Our target was a YCII-related domain-containing protein: MPQFICFLEPSRPDLPENPSASETSAIDAHFAYYQKLLDKGSLHLAGRTHEPPYVGIMIYEAPTKEDAISIAAQDPAITKGVLKARVQVFQTALKQGD

We began with this antibody Fv, numbered sequentially along each chain: VH: DVQLQESGPSLVKPSQTLSLTCSVTGDSITKGLWSWIRKFPGNRLEYMGYVFSNGSTNYNPSLKSRISITRDTSKNQYYLDLNSVTTEDTATYYCANGMFHYWGQGTLVTVSA VL: DIVLTQSPATLSVTPGNSVSLSCRASQSVGSKLHWYQQKSHESPRLLIKFASQRVSGIPSRFSGSGSGTDFTLSINSVETEDFGMYFCQQDLQDPETFGGGTKLEIK

Modelled complex:
Amino acid sequence: MPQFICFLEPSRPDLPENPSASETSAIDAHFAYYQKLLDKGSLHLAGRTHEPPYVGIMIYEAPTKEDAISIAAQDPAITKGVLKARVQVFQTALKQGD
Amino acid sequence: DVQLQESGPSLVKPSQTLSLTCSVTGDSITKGLWSWIRKFPGNRLEYMGYVFSNGSTNYNPSLKSRISITRDTSKNQYYLDLNSVTTEDTATYYCANGMFHYWGQGTLVTVSA
Amino acid sequence: DIVLTQSPATLSVTPGNSVSLSCRASQSVGSKLHWYQQKSHESPRLLIKFASQRVSGIPSRFSGSGSGTDFTLSINSVETEDFGMYFCQQDLQDPETFGGGTKLEIK
């Protein structure tokens, strides 16, 4: 199945250091959403930087790029405008086993 | 291979709590999603909720005030509790893995006075 | 909630003939639409995942097509073992939902 990378950026530059209560709630829902993708076997890797520039990434599979975009669009952090997403076709070149 | 088996009472009185057990063999419930689904008379299927690999849960909003899904990893079992049942909760209850590749055989629960 | 509408509700067919079952979504689900068969007194069985990907072990007479809102399950040359209920299911948006089903019966 094709792979994709989603880049996630805070909508507000200060968000990772000083999130509001509503932004924290959206990020919690966002984490739960990606837990579902992981447990269903479509998410391969998710992580973020802990220093500026703040960026999160997710590497996942979907049948098409349109599906990959739709999957990203269902993220609560995207729907609530807390994060911005950019989805690109991805190909793993090298990966450590297990 | 993975096998799932539902167990619990077949008859529950209105206003009581419906409690079911899913016993899983052939895989660990700490991996992937583990779900409860029910089929009403008339063949309508409803997704109820699941427990994630990290032990957290997600519920159908239509059931959110009444449903609880828990697990015991040492027994490789997970559980459904549905509170305050009515006759409208009469259904065949299935446990299934997150991709619905493996299902239990289903257990009919009748809610009747 | 995304509503999946299956049609027809009942489909009578003579074995050897081909049939098509429809599933329509109230909003786009992309390709995150899956097909199940349930025979009497059995658990549901996954046939097609992601609209068109036949699961290993499913006979080649089963095929799926469509994307977005309109999906079709096709069975070429129906066999007597194919009679039963067929359901579509979407898992793009929570809560996951199922269609109302199509009953395939002998006639």

All the structures and binding effects here were predicted by a model, and none was measured.

The first candidate paired heavy-chain T57A and M99E, and predicted affinity held about level. Position 57, in CDR-H2, made no lasting contact with either side chain. In CDR-H3, methionine had rested against the target's K40, whereas glutamate only grazed it, despite the opposite charge. Heavy-chain N54 also lost its packing against target Q35. The starting design remained the incumbent.

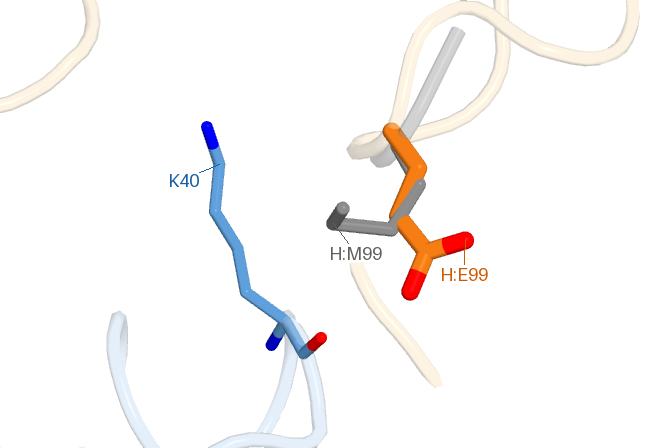
Heavy-chain M99E is shown beside target K40, with the old side chain gray, the new one orange and target residues blue. The close-ups each come from a single predicted structure, whose polar contacts are dashed; some don't hold up in repeat predictions, and the text doesn't count them.

Next came heavy-chain M99E with light-chain K32M, and predicted affinity rose sharply. The glutamate merely brushed target D39 and K40, while in CDR-L1 methionine lay against target I71, as lysine had. A neutral, oily side chain plausibly suited that isoleucine better, although K32M was never tested alone. Both edits went forward in the new incumbent.

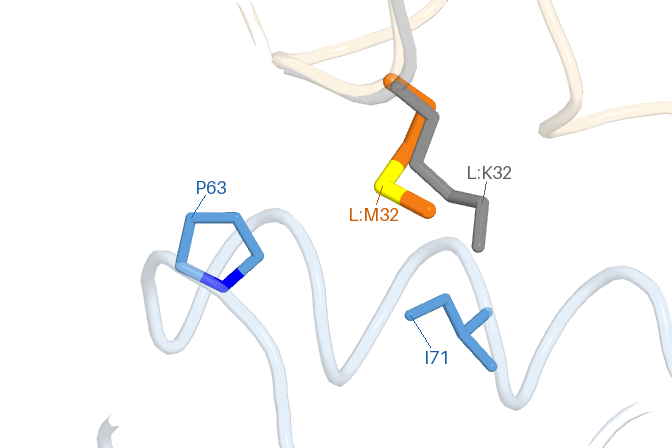
Light-chain K32M is shown with target P63 and I71.

Light-chain F50Y and D94L gave a candidate less likely to bind, by the model. Tyrosine in CDR-L2 kept phenylalanine's contacts with target M1 and P63. Leucine in CDR-L3 still met target K36 but gave up aspartate's salt bridge, probably the costlier change, even with a hydrogen bond gained between light-chain Q93 and target Q74.

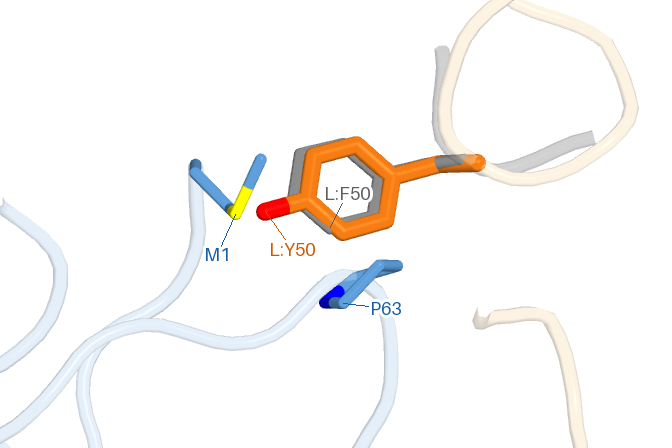
Light-chain F50Y appears beside target M1 and P63.

With heavy-chain N54H and light-chain F50V, predicted affinity fell. Histidine in CDR-H2 stayed against target Q35 without asparagine's hydrogen bond. Valine, smaller than phenylalanine, reached target P63 but no longer M1. Either loss could have mattered, and the incumbent stayed.

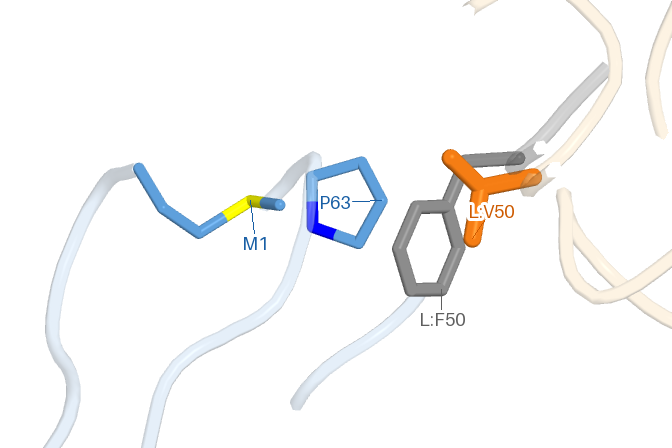
Light-chain F50V is drawn with target M1 and P63.

The candidate carrying heavy-chain G98R and light-chain E96W was expected to be a much weaker binder. In CDR-H3, glycine had skimmed target K40, and arginine only skimmed D39. In CDR-L3, glutamate had formed salt bridges with target K36 and K40; tryptophan leaned on those lysines without balancing their charge, a likely penalty. Heavy-chain L33 also lost its packing with target K40, and hydrogen bonds gained by light-chain D91 and Q93 did not compensate.

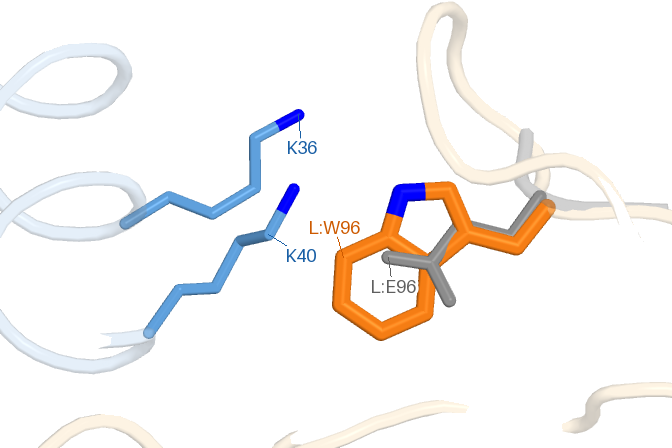
Light-chain E96W is shown with target K36 and K40.

Then came light-chain F50I and E96Y, and predicted affinity fell steeply. Isoleucine, like valine, kept target P63 and let go of M1. Tyrosine offered target K40 a hydrogen bond in place of the salt bridges to K36 and K40. Those lysines seemed to prefer an acid, though the missing ring at light-chain position 50 may have shared the blame.

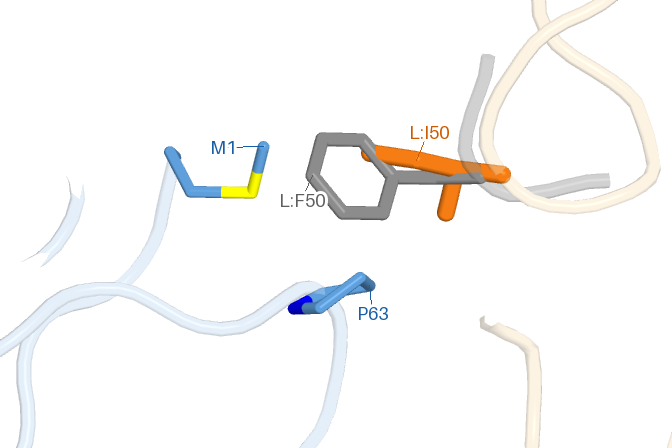
Light-chain F50I appears with target M1 and P63.

Heavy-chain F52E and S53R, neighbours in CDR-H2, left the antibody far less likely to bind, by the model. Phenylalanine had covered target Q35 and K36, while glutamate sat against target D39, acid beside acid. Arginine gained a salt bridge to D39 and kept the backbone hydrogen bond, but lost serine's other hydrogen bonds to Q35 and D39. Those losses and the repulsion presumably outweighed the new bridge.

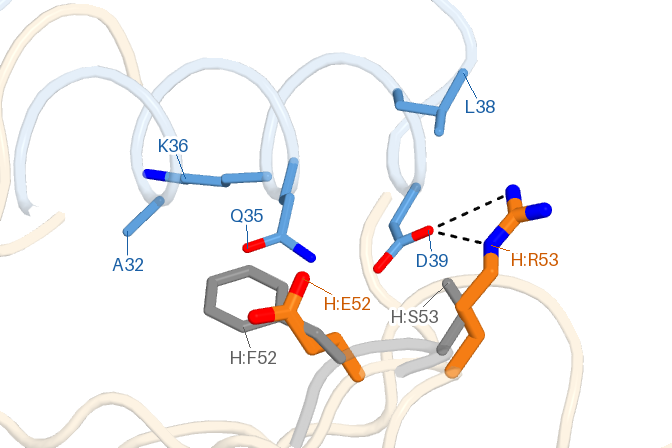
Heavy-chain F52E and S53R are shown with target Q35, K36 and D39.

The next candidate, with heavy-chain N54D and light-chain S31D, was expected to be a far weaker binder. The model could not place it reliably, so we had only the old contacts to reason from. Asparagine had hydrogen-bonded to target Q35, and the CDR-L1 serine had touched target P63 and hydrogen-bonded to D67. An aspartate replacing that serine may have repelled D67.

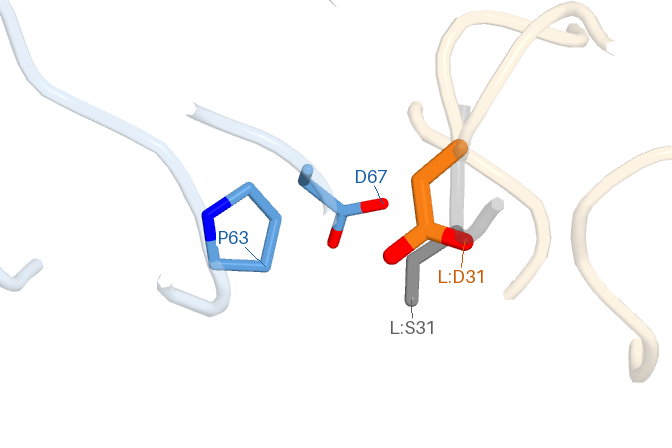
Light-chain S31D is drawn beside target P63 and D67.

For heavy-chain E99Q with light-chain M32R, predicted affinity fell. Glutamine engaged target K40 more closely than glutamate had, hydrogen-bonding to its backbone. Arginine, however, traded methionine's packing against target I71 for glancing contacts with L37, K40, S42 and I71, and nearby light-chain residues lost packing too. That fitted the idea that positive charge was unwelcome at light-chain position 32, without proving it.

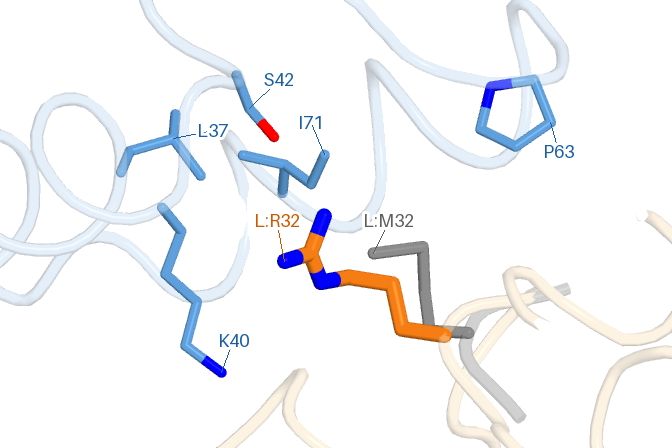
Light-chain M32R appears among target L37, K40, S42, P63 and I71.

Combining heavy-chain N54D with light-chain E96T gave a candidate expected to be a weaker binder. Aspartate lost the hydrogen bond to target Q35 and hardly reached it. Threonine, short and uncharged, made no lasting contact where glutamate had bridged target K36 and K40. Both edits removed polar interactions, so either could have contributed.

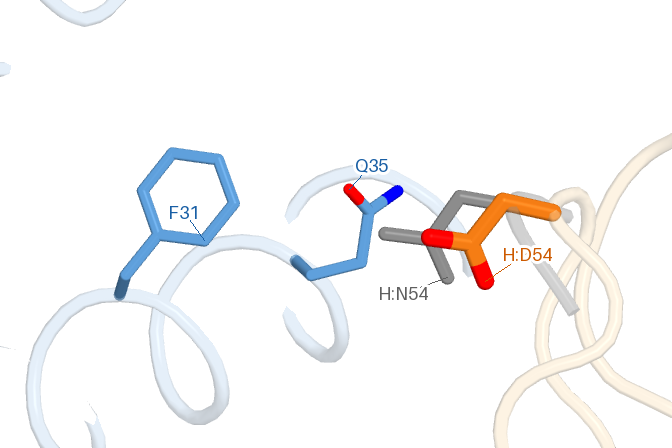
Heavy-chain N54D is shown near target F31 and Q35.

Heavy-chain F52H and light-chain L92T made binding much less likely, by the model. No dependable structure emerged. In the incumbent, phenylalanine lay along target Q35 and K36, and the CDR-L3 leucine nestled against target S70, I71 and Q74. Smaller, more polar side chains may have covered those helical surfaces poorly.

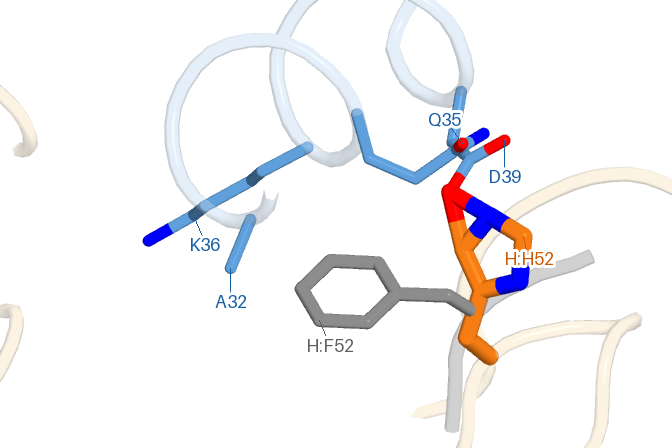
Heavy-chain F52H is drawn with target A32, Q35, K36 and D39.

With heavy-chain Y50W and E99D, predicted affinity fell a long way. The CDR-H2 tyrosine had only brushed target K36 and K40, and the glutamate target D39 and K40. Such faint contacts did not explain the drop, and the candidate's placement was too uncertain to show whether the larger ring or shorter acid was responsible.

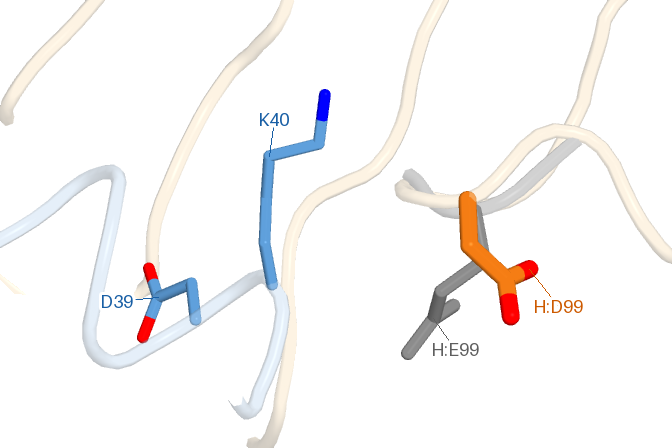
Heavy-chain E99D is laid onto the earlier design's pose, beside target D39 and K40.

Another candidate changed CDR-L3 through light-chain L92G and D94T, and was expected to be a much weaker binder. It had no trustworthy bound arrangement. Still, glycine had no side chain to replace leucine's against target S70, I71 and Q74, and threonine had no charge to pair with target K36, so both probably cost something.

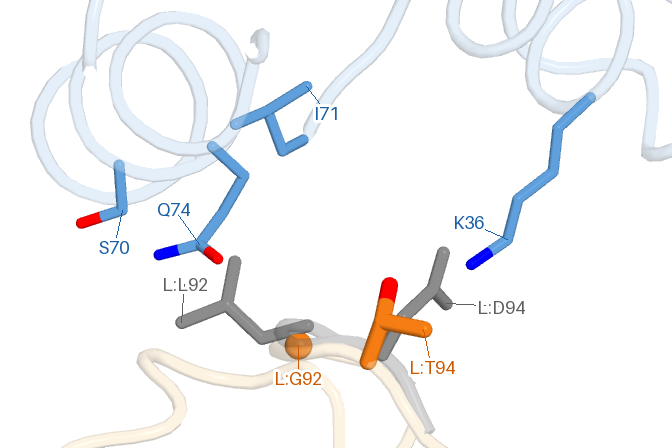
Light-chain L92G and D94T are overlaid on the earlier design's pose, with target K36, S70, I71 and Q74.

Heavy-chain L33F and S53R followed, and predicted affinity fell sharply. The CDR-H1 leucine had fitted against target D39 and K40, while serine had hydrogen-bonded to target Q35 and D39. Bulkier side chains might have crowded that patch, but the model gave no reliable complex to check.

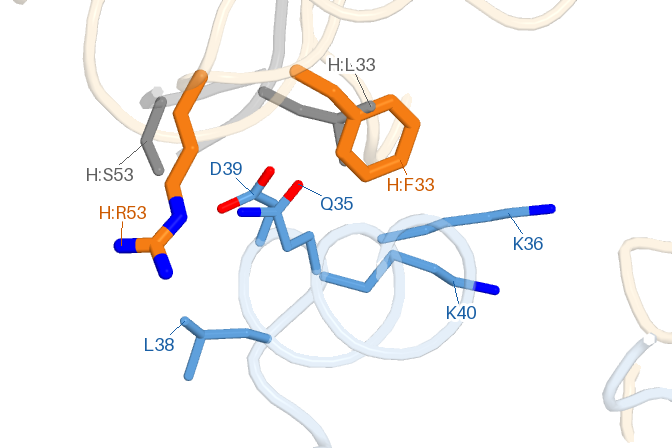
Heavy-chain L33F and S53R appear with target Q35, D39 and K40.

Heavy-chain T57A and F100L gave a candidate more likely to bind, by the model. Neither position, in CDR-H2 and CDR-H3 respectively, touched the target steadily before or after. Elsewhere, heavy-chain L33 gained packing with target K36, heavy-chain F52 with target A32, and heavy-chain E99 with target K40, while heavy-chain N54 lost its packing with target Q35. The benefit therefore looked indirect, perhaps a resettling of the loops. T57A had appeared in a neutral pair earlier, which hinted at F100L without isolating it. This candidate became the incumbent.

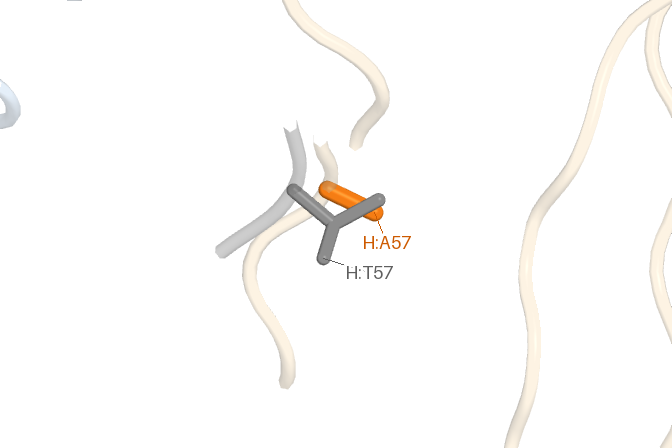
Heavy-chain T57A is shown with no target residue near enough to draw.

On that background, heavy-chain E99F and light-chain M32N made predicted affinity fall. Phenylalanine only grazed target K40, against which glutamate had rested. Methionine had by now settled against target P63 and D67, whereas the shorter, polar asparagine just skimmed D67 and I71. Looser packing at either site could have been the cause, and neither edit was kept.

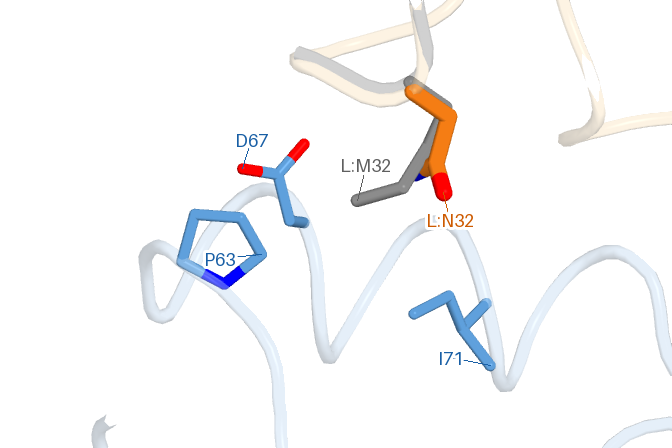
Light-chain M32N is drawn beside target P63, D67 and I71.

So the best design carried heavy-chain T57A, M99E and F100L with light-chain K32M. Its interface was confidently modelled, and it was expected to be a far stronger binder than the start: VH: DVQLQESGPSLVKPSQTLSLTCSVTGDSITKGLWSWIRKFPGNRLEYMGYVFSNGSANYNPSLKSRISITRDTSKNQYYLDLNSVTTEDTATYYCANGELHYWGQGTLVTVSA VL: DIVLTQSPATLSVTPGNSVSLSCRASQSVGSMLHWYQQKSHESPRLLIKFASQRVSGIPSRFSGSGSGTDFTLSINSVETEDFGMYFCQQDLQDPETFGGGTKLEIK

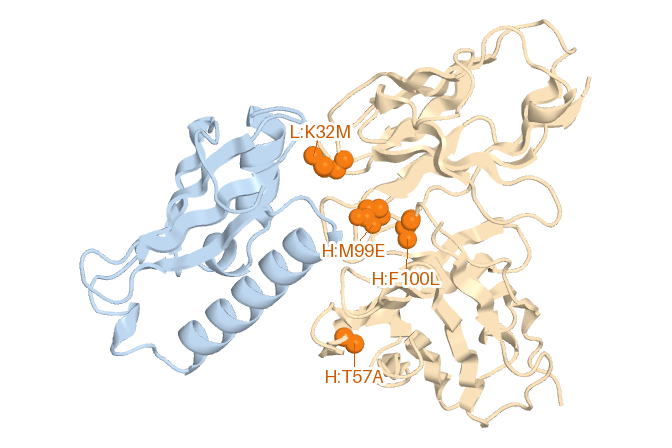
The whole final complex is shown with the target pale blue, the binder pale orange and side chains that differ from the start as orange spheres.

What, then, did this target want? Edits came in pairs, so the lessons for single positions were inferences. The predictions favored acids at light-chain D91, D94 and E96, facing target K36 and K40. They favored small, neutral hydrogen-bonding residues at heavy-chain S53, facing target Q35 and D39, and light-chain S31, facing target D67. Around these went hydrophobic packing: heavy-chain L33 and F52 along the target helix from A32 to K40, light-chain F50 over target M1 and P63, an uncharged light-chain M32 nearby, and light-chain L92 against target S70, I71 and Q74. Changes just outside the contact surface also appeared to help. The things to avoid, by the model, were neutralizing the light-chain acids, setting new acids against target D39 or D67, placing positive charge at light-chain position 32, and shrinking the hydrophobic side chains that met the target.